The target is a host attachment protein from Bacteroidota.

Target sequence: MRKRVGIWLDFNEANIIELGAGGKKDVKITTVPSGIEHYHPKGGARSKTPYGPMDQMSEKTYLERRKAQEKAYFKKLMEAVKDADDLFIFGPAEAREGLEKAIRANNNFRPRLWGSERVDYITQNQKVAKVRDFFSERNIF

Starting antibody Fv, with heavy (HC) and light (LC) chains each numbered sequentially: VH: QVQLVQSGAEVKKPGASVKVSCKASGYTDDFENANWVRQAPGQGLEWIGWINFEEGTTKYNEKFKGRVTMTRDTSISTAYMELSRLRSDDTAVYYCATVVPLDDDDSLYWGQGTLVTVSS VL: DIQMTQSPSSLSASVGDRVTITCKASQNIRYAVAWFQQKPGKAPKALIYSTDYRSSGVPSRFSGSGSGTDFTLTISSLQPEDFATYYCQQGVSTPRTFGQGTKLEIK

The two are predicted to dock like this:
Amino acid sequence: MRKRVGIWLDFNEANIIELGAGGKKDVKITTVPSGIEHYHPKGGARSKTPYGPMDQMSEKTYLERRKAQEKAYFKKLMEAVKDADDLFIFGPAEAREGLEKAIRANNNFRPRLWGSERVDYITQNQKVAKVRDFFSERNIF
Amino acid sequence: QVQLVQSGAEVKKPGASVKVSCKASGYTDDFENANWVRQAPGQGLEWIGWINFEEGTTKYNEKFKGRVTMTRDTSISTAYMELSRLRSDDTAVYYCATVVPLDDDDSLYWGQGTLVTVSS
Amino acid sequence: DIQMTQSPSSLSASVGDRVTITCKASQNIRYAVAWFQQKPGKAPKALIYSTDYRSSGVPSRFSGSGSGTDFTLTISSLQPEDFATYYCQQGVSTPRTFGQGTKLEIK
């Protein structure tokens, strides 16, 4: 039985949608939090009085931490789906493109990436439907 | 196991309509899309469209837009393809085909074919 | 529409030969190719789907390969029952489209 998996993701979480042997009725959904810090307030007025470079988180340090967190997130997702046969990824452009690049850089990643599609936020039921439609259209004639 | 049985051969005049049936038997009624494909004498294969068996949604080859209607009856595990305003170049064997995503793998099954002859 | 172009249109080969049939898609179809065998007067039979997955009951001498636009069906040791017409088909977009066919004759 081919293991067909879709991943909807943004930088907050991913939904891993595994299609079952009996079609739509056997859907398994796993949610993977990104672990990415969404810091907004450090740009506020309270940062006006630094007393040394090391006492204040620089934009450079924040961006380096963010980039490391994104890399860890994509690695976690790739590990979670490493046993899939066929993979479809969809979601907002930045997160989806990041995962796509991580997959293409890994010569040992077993699943075959069948598609990568830009989709904004949609409901869980719509995500499941998207994955079913994608694989139904790919494997019939 | 799974068997797709189609309705019998038909002879039609130009301008008429034909409705071909395709019944799934011998297993479960869990097939996803029922595809319709035709083959004119001595020619290759041409996809007409599909109907999603559970949802009833369809996609048609635009070549047949306005002349083809696909329906299904889930209570008897049967798909239908109706082609209207028939022309002599619609003479072909019409096949239904479906994937059954079960047991040993994703197996593709074909009906035996239905010859439709359009002649004046 | 995605055009599928098969090569060759026909060939003759002997029992035991390795036979290769190719199919080229006009656009990237990733892995979405299927291969069918059809004997005269019979419905087509699926051999390979998703590039290299062999359908149930298909002998191991049949294999598929490729990705993107270029795909190959290989019969590693031709048997008498393998004479038939072979079709490739893309499954990535609608309308589904087939190659024009390759007629394989056994010498």
């Amino acid at each position: 039985m081919r293991k067909r998996v879709g991943i909807w993701l943004d930088f907050n979480e991913a939904n891993i949608i595994e299609l079952g042997a009996g079609g739509k009725k056997d859907v398994k959904i796993t949610t993977v939090p990104s672990g990415i810090e969404h810091y907004h307030p450090k740009g506020g007025a309270r940062s006006k009085t630094p007393y040394g470079p090391m006492d204040q988180m620089s934009e450079k340090t924040y961006l380096e931490r963010r980039k490391a967190q994104e890399k860890a997130y994509f690695k976690k997702l790739m590990e979670a789906v490493k046993d899939a046969d066929d993979l479809f990824i969809f979601g907002p452009a930045e997160a989806r493109e990041g995962l796509e690049k991580a997959i293409r850089a890994n010569n040992n990643f077993r699943p075959r990436l069948w598609g990568s599609e830009r989709v904004d936020y949609i409901t869980q039921n719509q995500k499941v439907a998207k994955v079913r439609d994608f694989f139904s259209e790919r494997n019939i004639f | 196991q799974v068997q797709l049985v189609q309705s019998g051969a038909e002879v039609k005049k130009p301008g008429a309509s034909v409705k071909v049936s395709c019944k799934a038997s011998g297993y479960t009624d869990d097939f996803e899309n029922a595809n319709w494909v035709r083959q004119a004498p001595g020619q290759g294969l041409e996809w007409i469209g599909w109907i999603n068996f559970e949802e009833g949604t369809t996609k048609y080859n635009e070549k047949f837009k306005g002349r083809v209607t696909m329906t299904r009856d889930t209570s008897i595990s049967t798909a239908y393809m109706e082609l209207s305003r028939l022309r002599s170049d619609d003479t072909a064997v019409y096949y239904c085909a479906t994937v059954v995503p079960l047991d040993d793998d994703d197996s593709l099954y074909w009906g035996q074919g239905t010859l439709v002859t359009v002649s004046s | 529409d995605i055009q599928m172009t098969q090569s060759p249109s026909s060939l003759s080969a002997s029992v035991g030969d390795r036979v290769t049939i190719t199919c080229k898609a006009s656009q990237n179809i990733r892995y979405a190719v299927a291969w069918f065998q059809q004997k005269p007067g019979k419905a087509p039979k699926a051999l390979i789907y998703s590039t290299d997955y062999r359908s149930s009951g298909v002998p191991s001498r049949f294999s598929g390969s490729g990705s993107g636009t270029d795909f190959t069906l290989t019969i590693s040791s031709l048997q008498p029952e393998d004479f038939a017409t072979y079709y490739c088909q893309q499954g990535v977009s609608t309308p589904r489209t087939f190659g024009q066919g390759t007629k394989l004759e056994i010498k």

All structures and binding effects described here are computational predictions, not laboratory measurements.

The first variant combines HC K59R, HC L102I and LC Y53L, and its predicted binding is about the same as that of the starting design. In CDR-H2, HC Arg59 forms a new salt bridge with target Glu137, while HC position 102 has no stable contact before or after. In CDR-L2, LC Leu53 still rests against target Arg2 but lacks the tyrosine's hydrogen bond to it and its packing on target Arg112. LC Ser50 also loses a hydrogen bond to target Asn139. Gains and losses may cancel, and the starting design remains the incumbent, the best design so far.

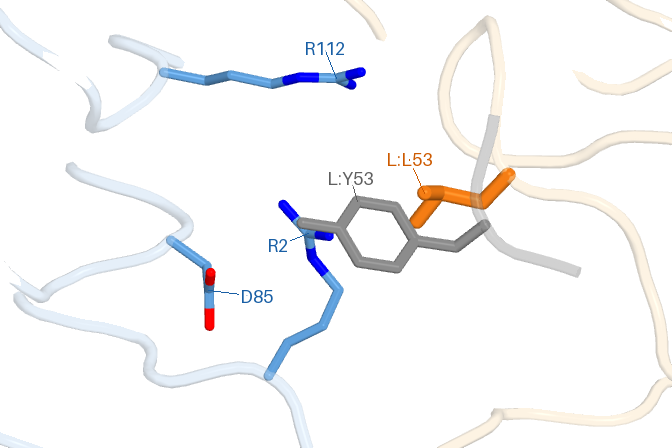
LC Y53L near target Arg2 and Arg112, with the old side chain in gray, the new one in orange and target residues in blue. Here and below, any dashes link polar atoms that lie close in one sampled model; the text follows the consensus of the predictions, so the two can differ.

In the LC A32I variant, the binder's hold on the target is predicted to be weaker. LC Ala32, in CDR-L1, lies against target Trp114. With isoleucine there, the complex cannot be modelled with confidence, so the new contacts are unknown. A bulky, branched side chain may not fit where a methyl group does. The alanine stays.

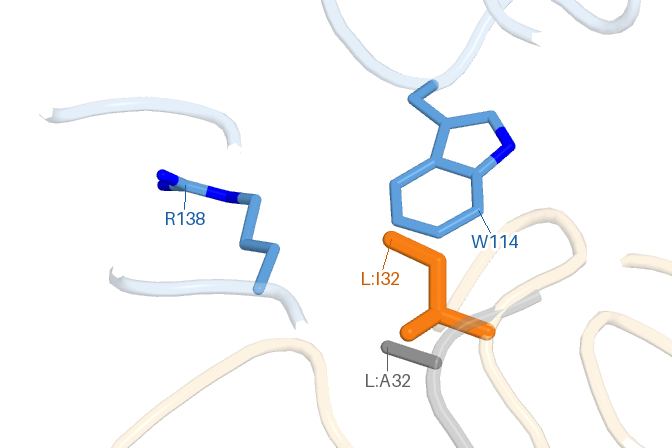
LC A32I with target Trp114 and Arg138.

Predicted affinity after HC N35V and LC R96G is reduced. In the incumbent, HC Asn35 (CDR-H1) and LC Arg96 (CDR-L3) both contact Phe141, the target's C-terminal residue, and the arginine also hydrogen-bonds to the backbone of target Glu137 and Phe141. The variant yields no reliable binding arrangement. Glycine cannot supply those side-chain interactions, a plausible cost, but the valine may contribute too. Neither mutation is kept.

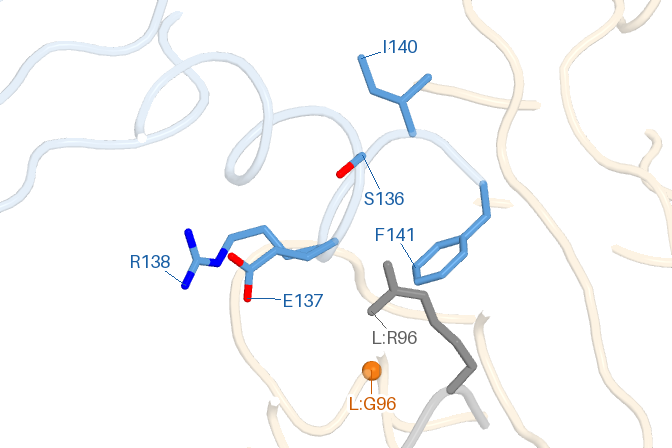
LC R96G with target Glu137, Ile140 and Phe141.

Checked in silico, the combination of LC S50D, Y53F and R96K looks like a wash. LC Asp50 keeps the serine's backbone hydrogen bond to target Arg112 and its contact with target Trp114, and trades a hydrogen bond to target Asn139 for a salt bridge with target Arg2. LC Phe53 retains the ring packing but has no hydroxyl to bond with Arg2. LC Lys96 still touches target Phe141, without the arginine's hydrogen bonds. LC Arg30 also no longer sits near the like-charged target Arg104. Better electrostatics may offset the lost hydrogen bonds, and the incumbent stands.

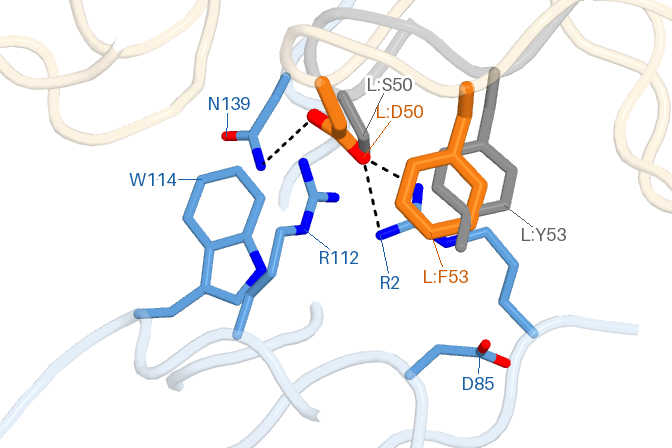
LC S50D and Y53F with target Arg2, Arg112, Trp114 and Asn139.

With HC D30A, HC V99R and LC R96K applied, binding is predicted to be enhanced. HC position 30 makes no lasting contact in either form. In CDR-H3, HC Arg99 preserves the valine's packing on target Ile140 and adds hydrogen bonds to the backbone of target Ser136 and Ile140, although it approaches the positively charged target Arg4. LC Lys96 keeps the contact with target Phe141 and the bond to the target's Glu137 backbone. The arginine's reach toward backbone carbonyls is a possible explanation, but no mutation is tested alone. All three pass into the new incumbent.

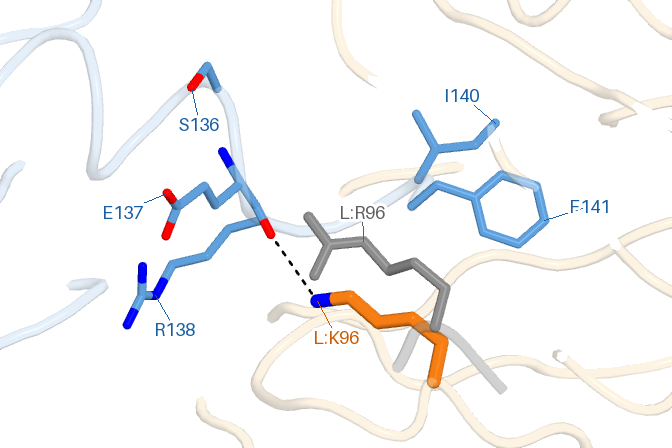
LC R96K with target Glu137, Ile140 and Phe141.

Given LC G91A, the model would expect improved binding. In CDR-L3, LC Gly91 makes a backbone-to-backbone hydrogen bond with target Asn139, whereas the alanine nestles against target Arg138 and Ile140. Elsewhere, HC Arg99 gains a hydrogen bond to target Ser136, and LC Ala32 loses contact with target Trp114. The added methyl probably fills a small gap, and it may also restrain a flexible loop. This variant becomes the incumbent.

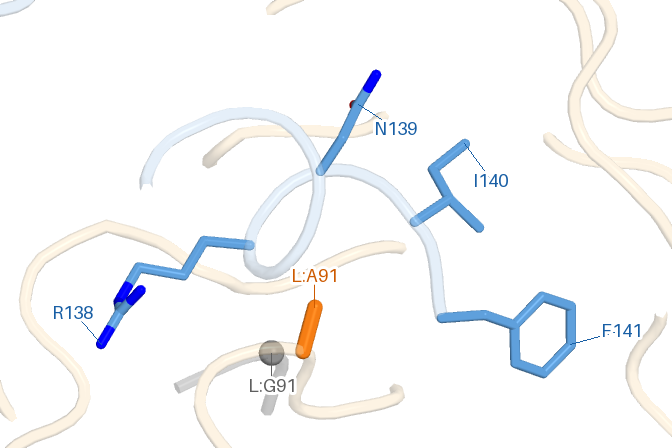
LC G91A with target Arg138, Asn139 and Ile140.

Binding after HC D103G, HC D105P and LC Y31F is predicted to be weaker. In CDR-H3, HC Asp103 rests on target Gly22, but the glycine only grazes target Ala21, and HC Pro105 adds just a marginal contact with target Asn139. In CDR-L1, LC Phe31 lies against target Arg112 and Trp114 as the tyrosine does, and LC Tyr53 gains a hydrogen bond to target Arg2. These contacts do not clearly explain the decline. Glycine and proline may alter the shape of CDR-H3, or the missing hydroxyl may matter. The incumbent is retained.

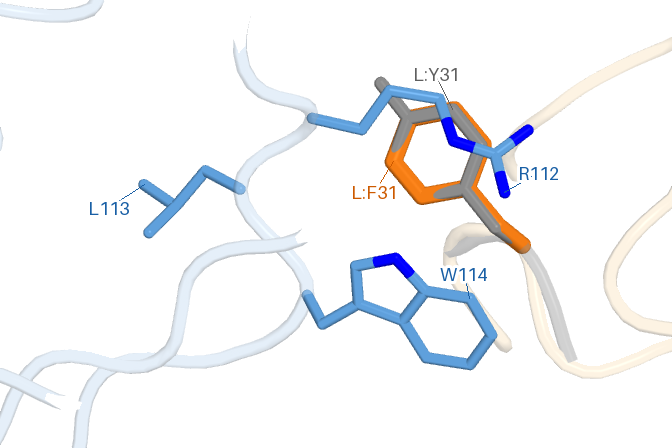
LC Y31F with target Arg112 and Trp114.

In the variant carrying LC R30N and V92Q, the modelled hold on the target is stronger. In CDR-L1, LC Arg30 hydrogen-bonds to the backbone of target Leu113; the asparagine bonds to the backbone of target Trp114 instead and preserves the packing on that residue. LC position 92 only brushes target Arg138 before and after, and HC Arg99 loses its bond to the target's Ile140 backbone. A neutral amide may suit a surface bordered by arginines better than another positive charge does, though the two mutations are not separated. Both join the incumbent.

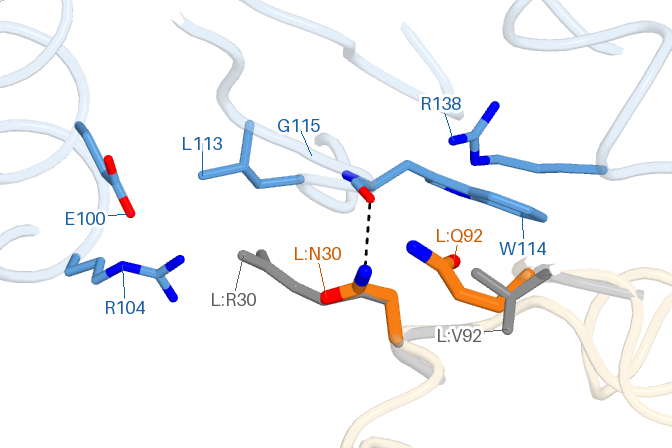
LC R30N and V92Q with target Arg104, Leu113, Trp114 and Arg138.

Predicted affinity after LC A32I, now made on this incumbent, is greatly reduced. Here LC Ala32 again contacts target Trp114, and the isoleucine reaches both Trp114 and target Arg138. However, LC Tyr31 and Ser50 lose their packing on Trp114, and LC Ala91 loses target Phe141. New hydrogen bonds from HC Glu32, HC Asn33 and LC Lys96 to target Ser136 or Asn139 do not compensate. The larger side chain appears to act as a wedge, gaining contact at its neighbors' expense. It is rejected.

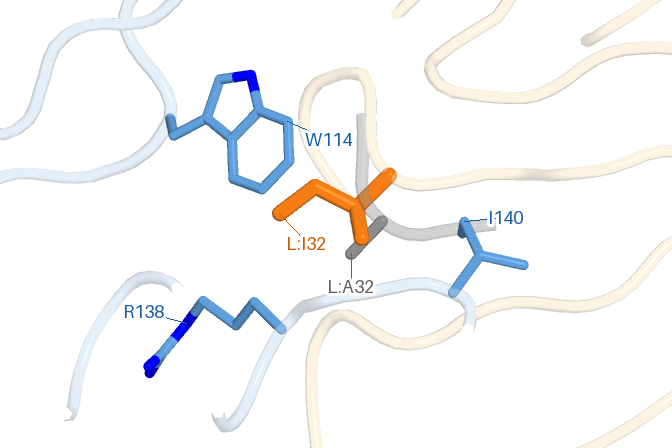
LC A32I with target Trp114, Arg138 and Ile140.

Evaluated computationally, LC Y31S with LC T51I looks like a major downgrade. LC Ser31 still touches target Trp114 but no longer reaches target Arg112, while LC position 51 only skims Arg112 in either form. LC Tyr53 and Gln89 gain hydrogen bonds to the target backbone at Met1 and Ile140, respectively. Losing a broad aromatic ring that spans an arginine and a tryptophan is the likelier cause, although it is not isolated. The incumbent is unchanged.

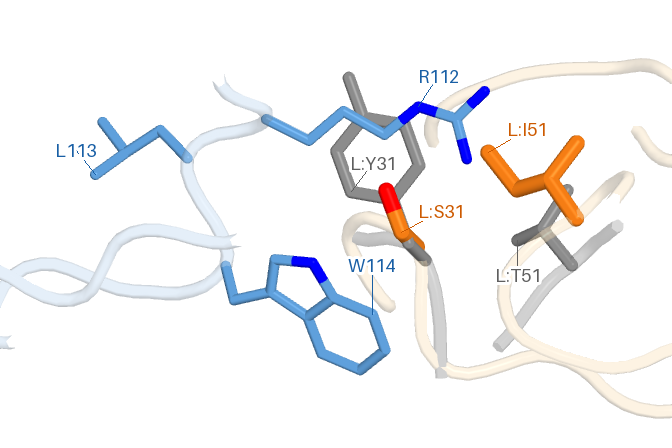
LC Y31S and T51I with target Arg112 and Trp114.

With HC D103Y applied, binding is expected to be roughly maintained. In this incumbent, HC Asp103 makes only glancing contact with target Met1, Ala21 and Gly22, and the tyrosine merely brushes Ala21. The position seems too peripheral for either a charge or a ring to matter much. The aspartate stays.

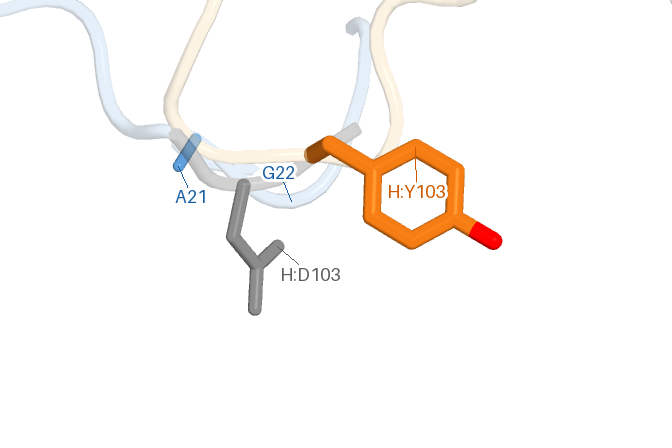
HC D103Y with target Ala21 and Gly22.

Given HC L108S, the model would expect sharply diminished binding. HC Leu108, in CDR-H3, presses against target Ile140 and Phe141. The serine still touches Phe141 and hydrogen-bonds to its backbone, but gives up Ile140. LC Phe36 also loses Ile140, and LC Ala91 loses Phe141. A hydrogen bond is apparently a poor exchange for nonpolar packing around the target's hydrophobic tail. The leucine is retained.

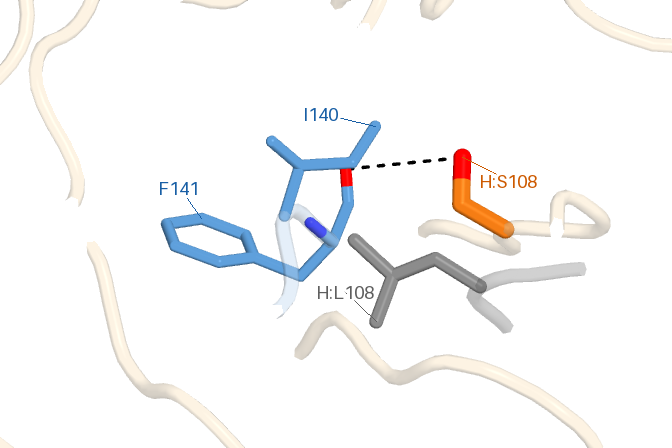
HC L108S with target Ile140 and Phe141.

Binding after HC P101V and LC Y31R is predicted to be much weaker. In the incumbent, HC Pro101 in CDR-H3 sits against target Gly22, and LC Tyr31 spans target Arg112 and Trp114. The variant's placement is too uncertain for its contacts to be read. An arginine could repel Arg112, and removing the proline could loosen the loop, but these effects cannot be distinguished. Neither mutation is carried forward.

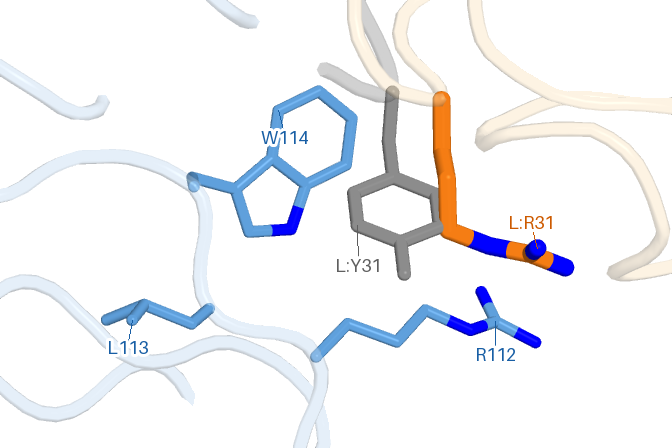
LC Y31R with target Arg112 and Trp114.

In the variant with LC Y31T, S50A and Y53V, the computed hold on the target is far weaker. LC Ala50 preserves the serine's contacts with target Arg112 and Trp114, but LC Thr31 only grazes those residues. LC Val53 scarcely reaches target Arg2 and Arg112, and lacks the hydrogen bonds that the tyrosine now makes to target Asp86 and Arg112. HC Glu32 gains a bond to target Asn139, while HC Trp50 and LC Ala91 lose target Glu137 and Phe141, respectively. The short side chains probably leave too little surface against the target's arginines and tryptophan. The incumbent stands.

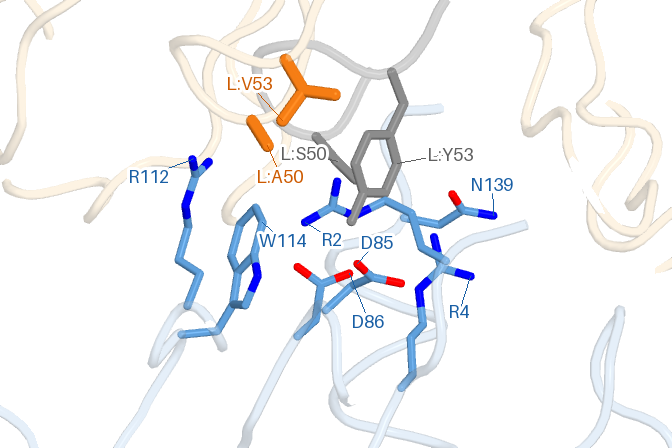
LC S50A and Y53V with target Arg2, Asp86, Arg112 and Trp114.

Predicted affinity after LC I29V and A32I falls steeply. LC position 29 has no persistent target contact in either form. LC Ile32 again touches target Trp114 and Arg138, with the same new hydrogen bonds elsewhere, while LC Tyr31 and Ser50 lose Trp114 and HC Leu108 loses target Ile140. Because A32I alone causes a similar decline, it probably accounts for this one, and shortening a nearby side chain offers no rescue. Both mutations are discarded.

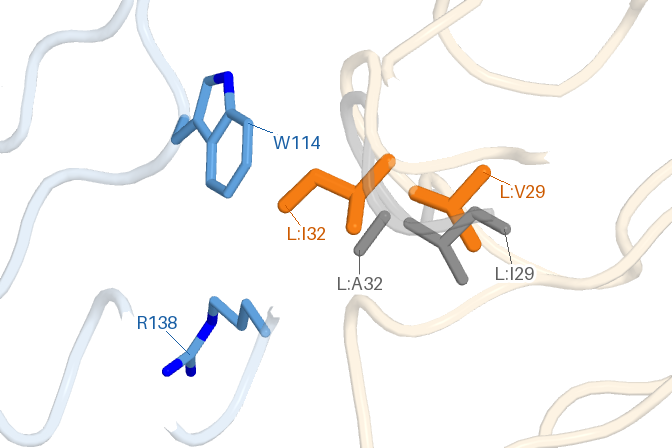
LC A32I and I29V with target Trp114 and Arg138.

Modelled together, HC P101Y, LC A32V and LC Q92Y look like a large step down. HC Tyr101 contacts target Lys24 in place of Gly22, and LC Tyr92 and Lys96 gain hydrogen bonds involving the backbone, with target Arg138 and Asn139, respectively. LC Val32 still touches target Trp114, but LC Tyr31 and Ser50 lose it, as they do with isoleucine. HC Trp47 also loses target Phe141, and HC Glu55 nears the like-charged target Asp133. Crowding at LC position 32 fits this pattern, though the other mutations may contribute. The incumbent is kept.

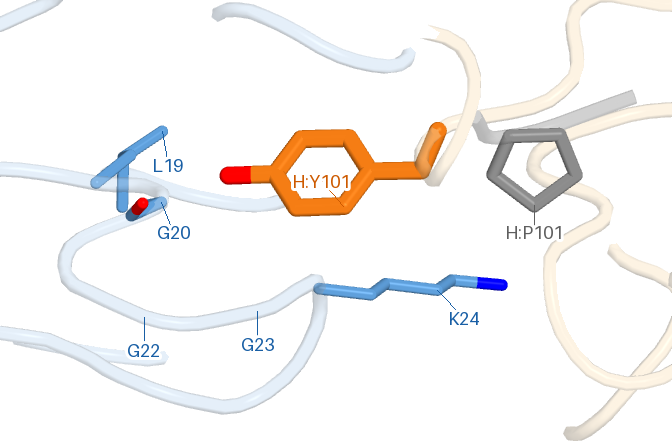
HC P101Y with target Gly22 and Lys24.

The best design overall therefore carries HC D30A and V99R with LC R30N, G91A, V92Q and R96K. Its interface is modelled with confidence, and its predicted binding is far better than that of the starting design.

Final sequence: VH: QVQLVQSGAEVKKPGASVKVSCKASGYTDAFENANWVRQAPGQGLEWIGWINFEEGTTKYNEKFKGRVTMTRDTSISTAYMELSRLRSDDTAVYYCATRVPLDDDDSLYWGQGTLVTVSS VL: DIQMTQSPSSLSASVGDRVTITCKASQNINYAVAWFQQKPGKAPKALIYSTDYRSSGVPSRFSGSGSGTDFTLTISSLQPEDFATYYCQQAQSTPKTFGQGTKLEIK

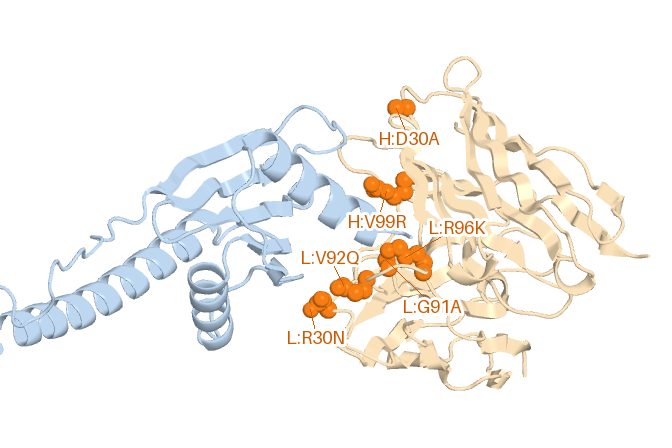
The final complex, with the target in pale blue, the binder in pale orange and side chains that differ from the start as orange spheres.

For this target, the predictions favor a snug, largely nonpolar pocket around its terminal Ile140 and Phe141. HC Val37, Trp47, Leu108 and Trp110 line it, together with LC Phe36, Tyr49 and Phe98. HC position 108 prefers leucine to a small polar residue, and LC position 91 prefers alanine to glycine. The long, basic HC Arg99 and LC Lys96 accompany improved predicted binding, though their separate contributions are unknown. Salt bridges from HC Lys59, HC Asp106 and LC Asp52 complement target Glu137, Arg4 and Arg112, respectively.

At the target's Arg112 and Trp114 patch, the predictions favor tyrosine at LC position 31, a small alanine at 32 and, less certainly, a neutral hydrogen-bonding residue at 30. LC Tyr53 covers target Arg2 and Arg112, although variants with leucine or phenylalanine there fare about as well. The changes to avoid are branched bulk at LC position 32, polar replacement of HC Leu108 and, on the evidence of combined mutations only, loss of LC Tyr31 or HC Pro101. Throughout, preserving close packing on target Trp114, Ile140 and Phe141 appears to matter more than adding hydrogen bonds.